A histidine on a strand, with lysine and arginine side chains nearby, marks this binding site on an addiction module toxin of the HicA family from Pirellulaceae. All structures here are computer models, so every effect on binding is a prediction rather than a measurement.

Target sequence: MGNQPQLPAREVIRKLKTFGFEKDRQKGSHVVMRNDSTGRSVTIPDHGNKPIRKGTLNSILRQSGVDPDAFWNA

Starting minibinder, 83 residues: MNDKEIFEFFLSLSEEERIELVREAVRRFGDKFGNKRNFDQIVTALGADPEDAKEMFEMIPVKGEDLKFLKKFYELAKKVKNQ

Backbone model:
Amino acid sequence: MGNQPQLPAREVIRKLKTFGFEKDRQKGSHVVMRNDSTGRSVTIPDHGNKPIRKGTLNSILRQSGVDPDAFWNA
Amino acid sequence: MNDKEIFEFFLSLSEEERIELVREAVRRFGDKFGNKRNFDQIVTALGADPEDAKEMFEMIPVKGEDLKFLKKFYELAKKVKNQ
Repeated sequence: MGNQPQLPAREVIRKLKTFGFEKDRQKGSHVVMRNDSTGRSVTIPDHGNKPIRKGTLNSILRQSGVDPDAFWNA
Repeated sequence: MNDKEIFEFFLSLSEEERIELVREAVRRFGDKFGNKRNFDQIVTALGADPEDAKEMFEMIPVKGEDLKFLKKFYELAKKVKNQ
């Protein structure tokens, strides 16, 4: 891959909404999203336009249960 | 032992130890976890980059019965570190 996509929290949140996640609550800069169908929750660190770190995004995706390819194409 | 001390212990684990801890926690605690949102937040934080994990742990609300469960998580983490 030539450039790894850099996704701020707003884009991660938008993509997760297409898979059934909705904002559940927010604590400071952290947004908690929950998928009522699966019962899964994830926490998104929202620092404005700053991209979410790769390892952190991978952890969010793993916990979300969303297929990574589907997530990126959303 | 309070939640801050337990979270600092989680941050002291290696990447491999955090992965093992997540696997064992899911296996042992599964659907019997009293606060599912706290469980999910801890699991997400354990897999995150360390700088983000520290912030995530600080944002997890721990009260009353949550601390009892967090202590069980901590005992599991100690076993994982000692393997």

The histidine is the target's H30. The binder's helix 4 lies against it and the target's R53, while helix 3 crosses the strands and reaches the helix bearing the target's T56 and Q63. Mutations always refer to the binder, and each mutant is compared with the incumbent, the best design so far.

## Mutant 1

R37N/N38A/A48H is predicted to be severely damaging. In the starting design, R37 on helix 3 forms a salt bridge with the target's D24, N38 has no steady contact, and A48, in the following loop, rests on the target's T56. The mutant finds no reliable pose. Histidine may be too bulky for the loop, but its effect cannot be separated from the others.

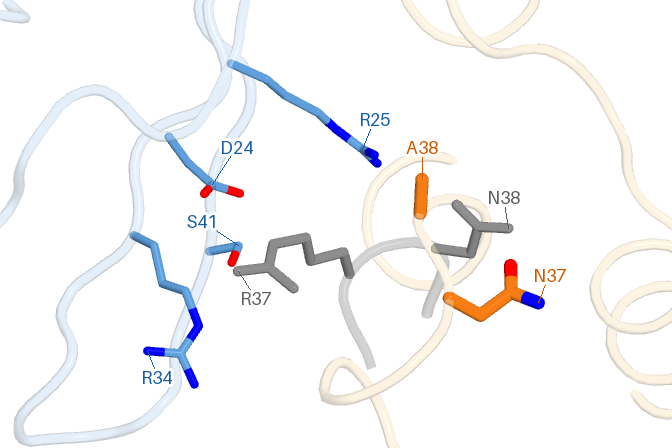
R37N/N38A laid onto the earlier pose near the target's D24, R25 and R34, with old side chains gray, new ones orange and target residues blue. These views use one predicted model apiece and draw its polar contacts as dashes; the text goes by what most predictions agree on, which may be fewer bonds.

## Mutant 2

R37E/V43L/D49E/F73M comes out ahead in the prediction and becomes the incumbent. E37 trades the salt bridge for an unfavorable approach to the target's D24, but removes a positive charge from beside the target's R34. The longer L43 reaches the target's Q63. In the loop, E49 keeps a hydrogen bond to the backbone of the target's G55, though it bonds less fully to T56. Position 73 makes no steady contact. These mixed changes do not clearly explain the gain.

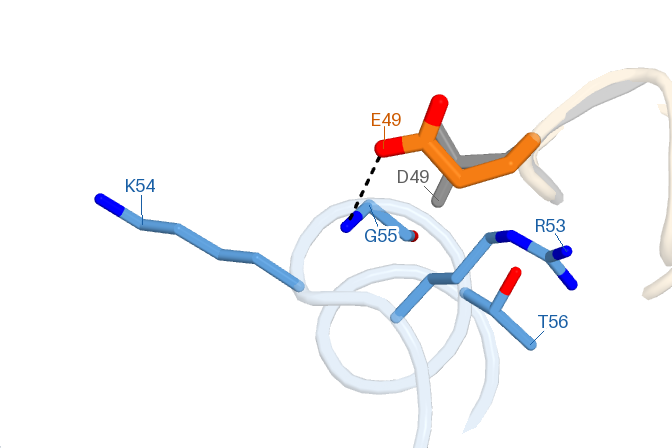
D49E beside the target's R53, G55 and T56.

## Mutant 3

With G47E/D52Y/M56K, the design falls far behind in the prediction. No dependable pose remains. On helix 4, D52 had paired with the target's R53 and hydrogen-bonded to T56, while the binder's M56 lay against the target's H30 and P45. Tyrosine removes the complementary charge, lysine puts charge on a packing surface, and glutamate may crowd the spot where G47 skims the target's helix.

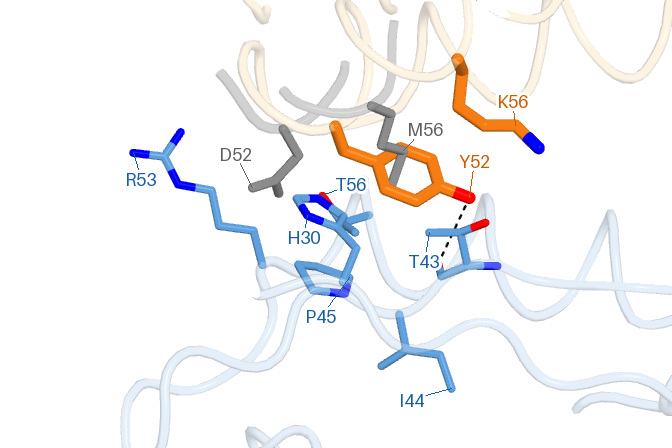
D52Y/M56K near the target's H30, P45, R53 and T56.

## Mutant 4

V22A/V26R/F69V is predicted to boost binding, and all its mutations are carried forward. On helix 2, V26 had no steady contact, whereas R26 reaches the target's Q63 with a hydrogen bond, despite nearing the target's positive R40. A22 and V69 stay off the interface. The binder's I19 now meets the target's R62, and its D40 regains a hydrogen bond to Q63. A broader footprint is a plausible cause.

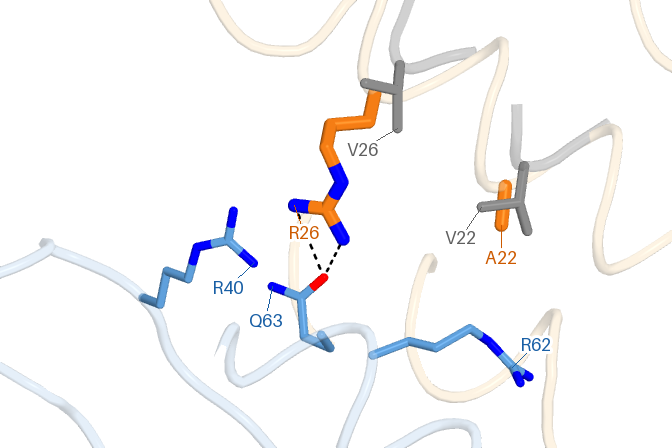
V26R/V22A near the target's R40, R62 and Q63.

## Mutant 5

T44Q/A48E is predicted to diminish binding sharply. T44, on helix 3, had fitted against the target's I60, with a backbone hydrogen bond to S59. Q44 bonds instead to the target's T43 and Q63, and E48 loses alanine's close fit on the target's T56. The pose shifts, suggesting that larger side chains cannot sit here without moving the binder.

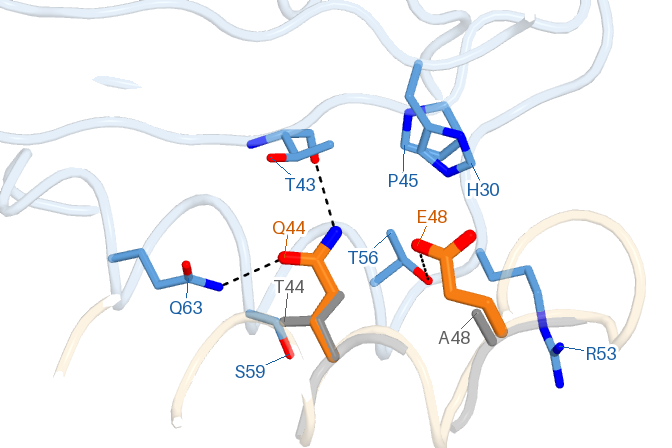
T44Q/A48E near the target's T43, T56, S59 and Q63, with the old binder laid onto the new pose.

## Mutant 6

The prediction puts R26H/D40Y/E49Q/E55V far behind. H26 loses the target's Q63. Y40 lies against the target's R40, abandoning aspartate's hydrogen bonds to Q63 and the S41 backbone. Q49 gives up the target's G55, and V55, on helix 4, touches the target's H30 but cannot keep glutamate's bonds to H30 and H47. The combined loss of polar contacts probably matters.

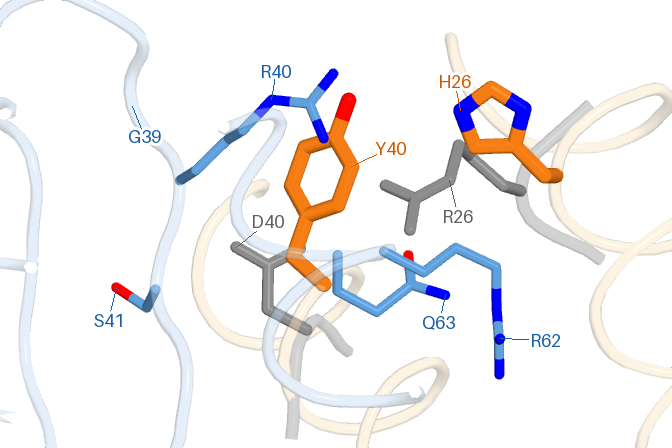
D40Y/R26H near the target's R40, S41 and Q63.

## Mutant 7

R26T/E51Q/M56Y is predicted to be tolerated, with no clear change, so the incumbent stays. T26 loses the target's Q63, and Q51 still touches the target's R53 but without a salt bridge. Y56 keeps contact with the target's H30 and adds a hydrogen bond to the backbone of T43. Either tyrosine offsets the losses or those contacts contribute little.

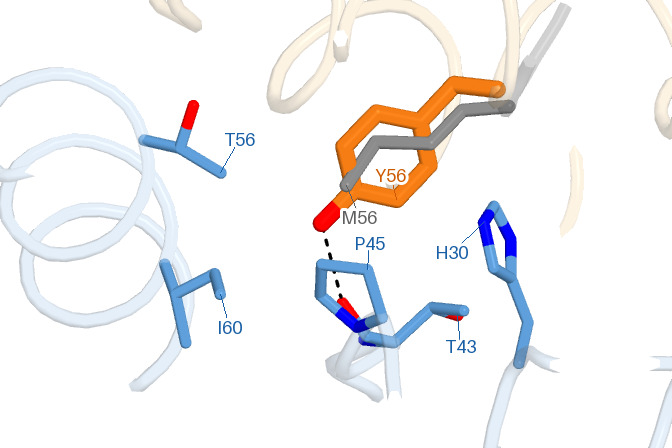
M56Y among the target's H30, T43 and P45.

## Mutant 8

Q41A/G47E/E49G/E55D is predicted to be highly damaging. The model cannot place it with confidence. Alanine removes the side chain that hydrogen-bonded to the target's K27 and T43, glycine strips the one resting on the target's R53 and G55, and aspartate shortens the reach toward H30. G47E has again accompanied a lost pose, though never on its own.

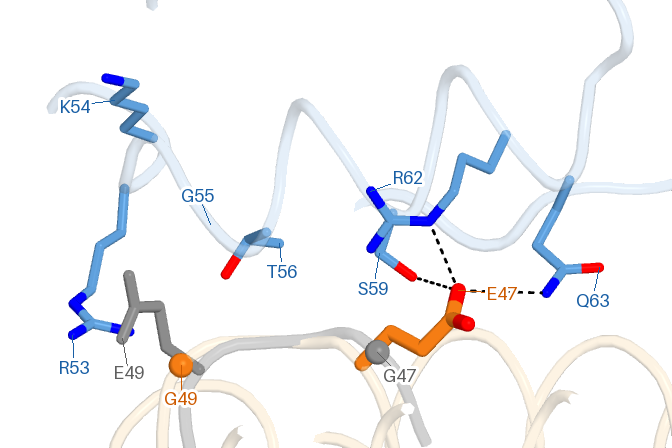
G47E/E49G near the target's R53, G55, S59 and R62.

## Mutant 9

A large drop in binding is predicted for N38D/Q41M/E49Y/E55H. D38 gains a salt bridge with the target's K27, and M41 replaces hydrogen bonds with packing on the target's K27 and T43. However, Y49 loses the target's G55, and H55 has no steady partner. The lost glutamate contacts may outweigh the new ion pair.

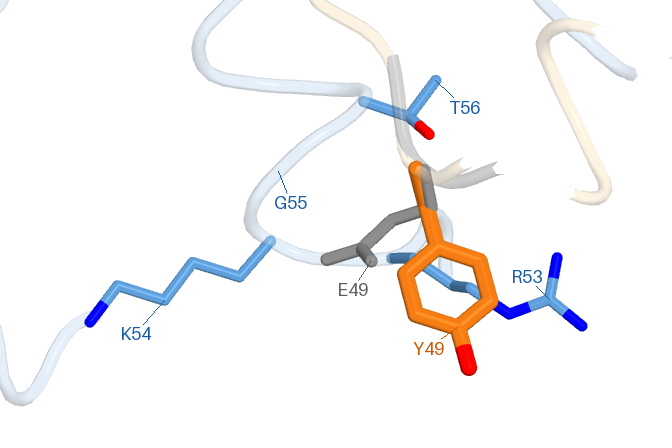
E49Y beside the target's R53, G55 and T56.

## Mutant 10

D40E/L43Q comes out behind in the prediction. Q43, like the incumbent's leucine, only grazes the target's S59 and Q63. E40 keeps its charge but loses the hydrogen bonds to the target's S41 backbone and Q63. This suggests that aspartate's shorter length suits the site, although L43Q may contribute to the decline.

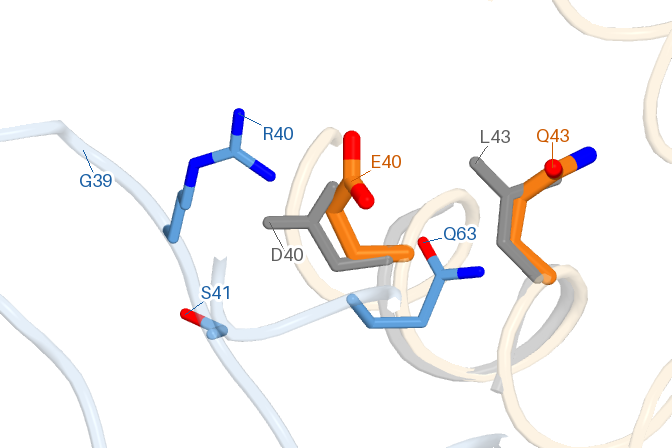
D40E/L43Q near the target's S41 and Q63.

## Mutant 11

Q41L/K71E is predicted to be advantageous and replaces the incumbent. Leucine exchanges glutamine's hydrogen bonds for packing across the target's V32, S41, V42 and T43, a strand surface whose valines and threonine suit a branched nonpolar side chain. The binder's T44 also settles against the target's T43. Position 71 has no steady contact, so leucine is the likelier cause, though a charge effect remains possible.

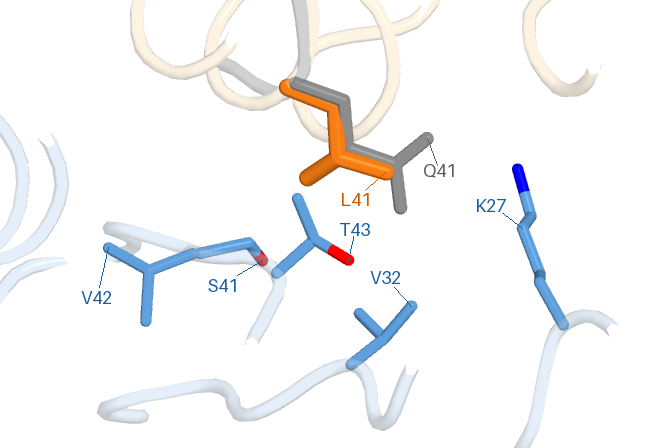
Q41L against the target's V32, S41, V42 and T43.

## Mutant 12

N38D/E51A/D52S is predicted to weaken binding greatly. D38 again pairs with the target's K27, and S52 preserves a hydrogen bond to the target's T56. But neither A51 nor S52 can form a salt bridge with the target's R53. Since a mutant carrying E51Q was tolerated, losing D52, or both acids together, is the probable cost.

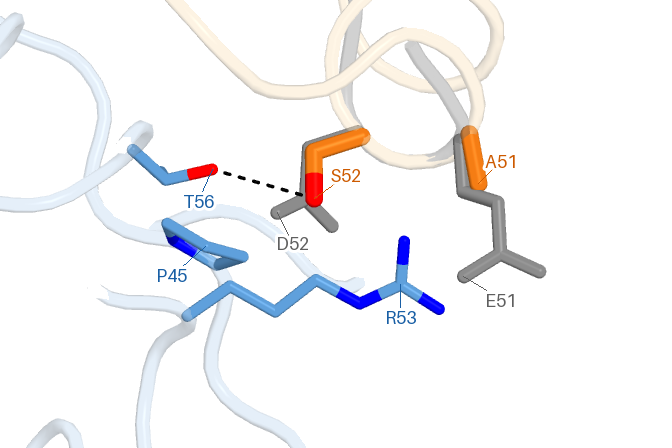
D52S/E51A near the target's R53 and T56.

## Mutant 13

E37Y/L43F/D52E/M59N lands far behind in the prediction. It has no credible pose. In the current incumbent, E37 forms salt bridges with the target's R25 and K27, which tyrosine cannot do. The other mutations enlarge the side chain on the target's Q63, lengthen the acid at R53, and remove the methionine covering K27 and H30. Any could be responsible.

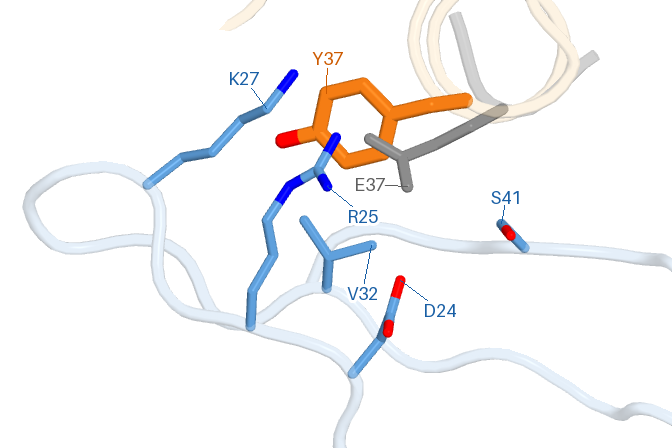
E37Y laid onto the earlier pose near the target's D24, R25 and K27.

## Mutant 14

For E37Q/L41A/E55Y/M56Q, the predicted damage is large. Q37 substitutes hydrogen bonds to the target's D24 and R25 for its salt bridges, and A41 is too short to cover the strands. Y55 and Q56 both lose the target's H30. The mutant thus gives up both leucine's packing and much of its hold on the histidine.

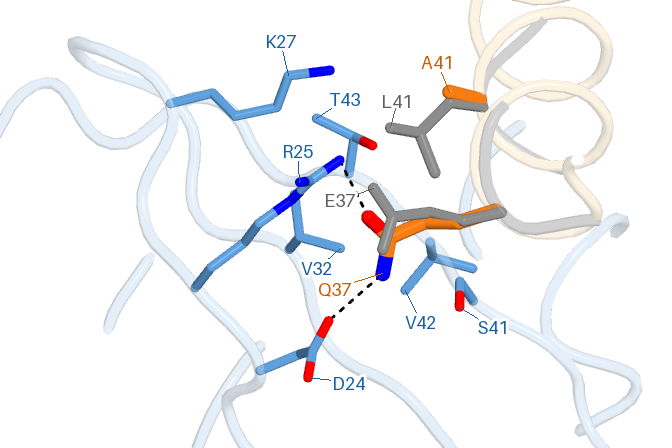
E37Q/L41A near the target's D24, R25, V32 and T43.

## Mutant 15

I19F/R26K/N38E is predicted to diminish binding. F19 scarcely reaches the target's R62, and E38 finds no partner. K26 remains near the like charge of the target's R40 without arginine's packing there or its bond to Q63. The binder's E37 also loses the target's K27, and L41 loses V32, so part of the cost may arise away from helix 2.

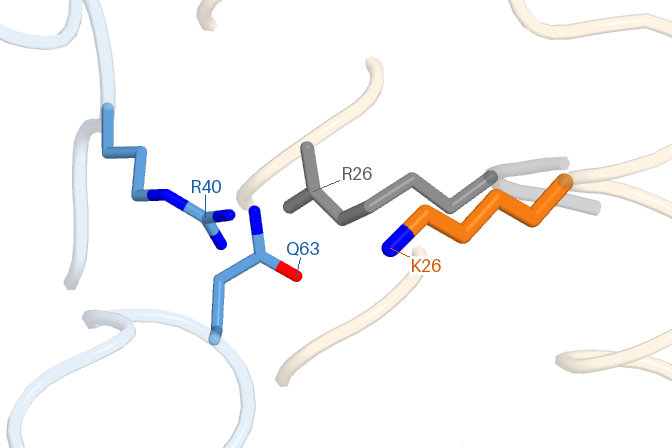
R26K near the target's R40 and Q63.

## Mutant 16

R26E/L41Q/E55Q trails the incumbent in the prediction. E26 makes no steady contact, although its charge complements the target's R40. Q55 loses the hydrogen bond to the target's H30. Returning to Q41 trades broad packing for a hydrogen bond to the target's T43, consistent with the earlier gain from Q41L.

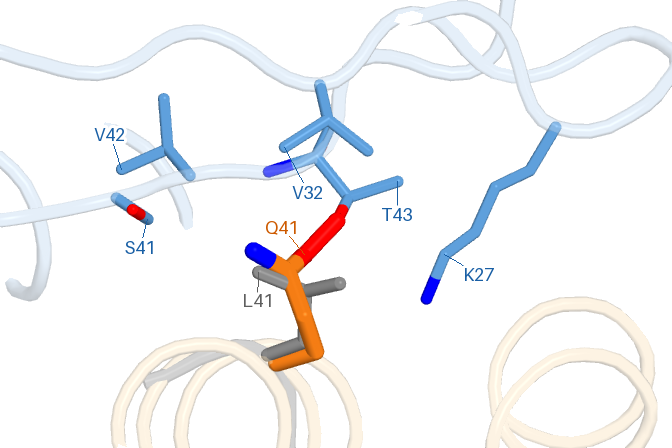
L41Q near the target's V32, S41 and T43.

## Mutant 17

L41Y/L43F/T44L/M56Q is predicted to be strongly damaging. Y41 turns toward the target's R25 and K27, while L44 takes up the strand surface and loses the target's S59 and I60. F43 meets the target's Q63 through a backbone hydrogen bond, and Q56 retains only the target's H30. The added bulk appears to disturb the fit of helix 3.

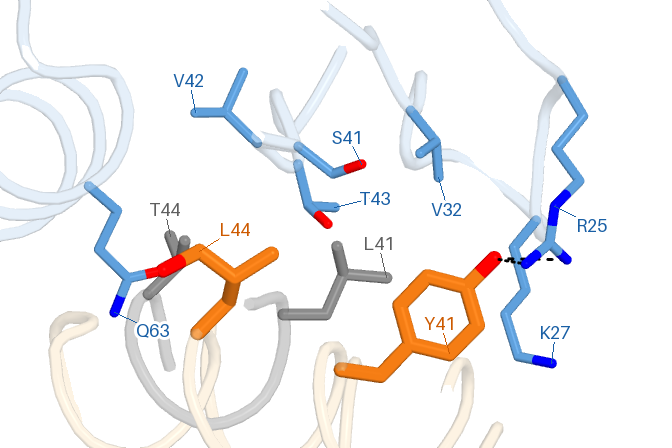
L41Y/T44L among the target's R25, K27, V32, S41 and T43.

## The design and its site

The best design is mutant 11, which carries V22A/V26R/R37E/Q41L/V43L/D49E/F69V/K71E/F73M. It comes out far ahead of the start in the prediction, with a confidently modeled interface.

Final sequence: MNDKEIFEFFLSLSEEERIELAREARRRFGDKFGNKENFDLILTALGAEPEDAKEMFEMIPVKGEDLKVLEKMYELAKKVKNQ

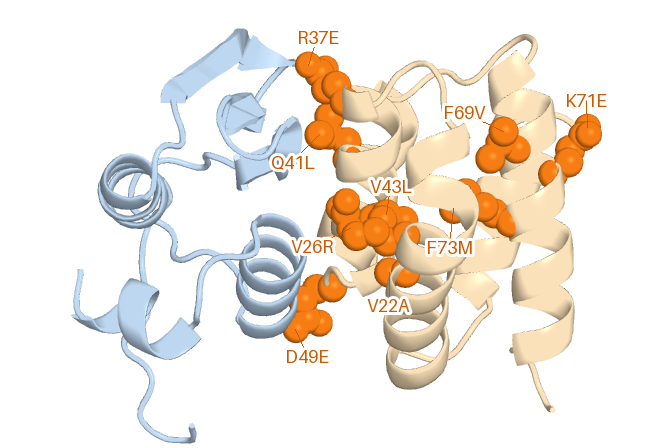
The final complex, with the target pale blue, the binder pale orange, and side chains that differ from the start as orange spheres.

Because mutations came in groups, the preferences at single positions are inferences. On the binder's helix 3, the predictions favor leucine at 41 over the target's V32 and T43, a short aspartate at 40 for the target's S41 backbone, and glutamate at 37 beside the target's R25 and K27. Compact residues suit 44, 47 and 48, where the binder approaches the target's helix.

From the loop into helix 4, they favor acids: E49 at the target's G55, D52 at R53 and T56, and E55 at H30. Binder position 56 suits methionine or tyrosine against that histidine, with M59 alongside. R26 and E51 add contacts but appear replaceable.

The predictions argue against bulk at 44, 47 and 48, lysine or glutamine at 56, and giving up the acids at 40, 49, 52 and 55, even when a new salt bridge forms elsewhere.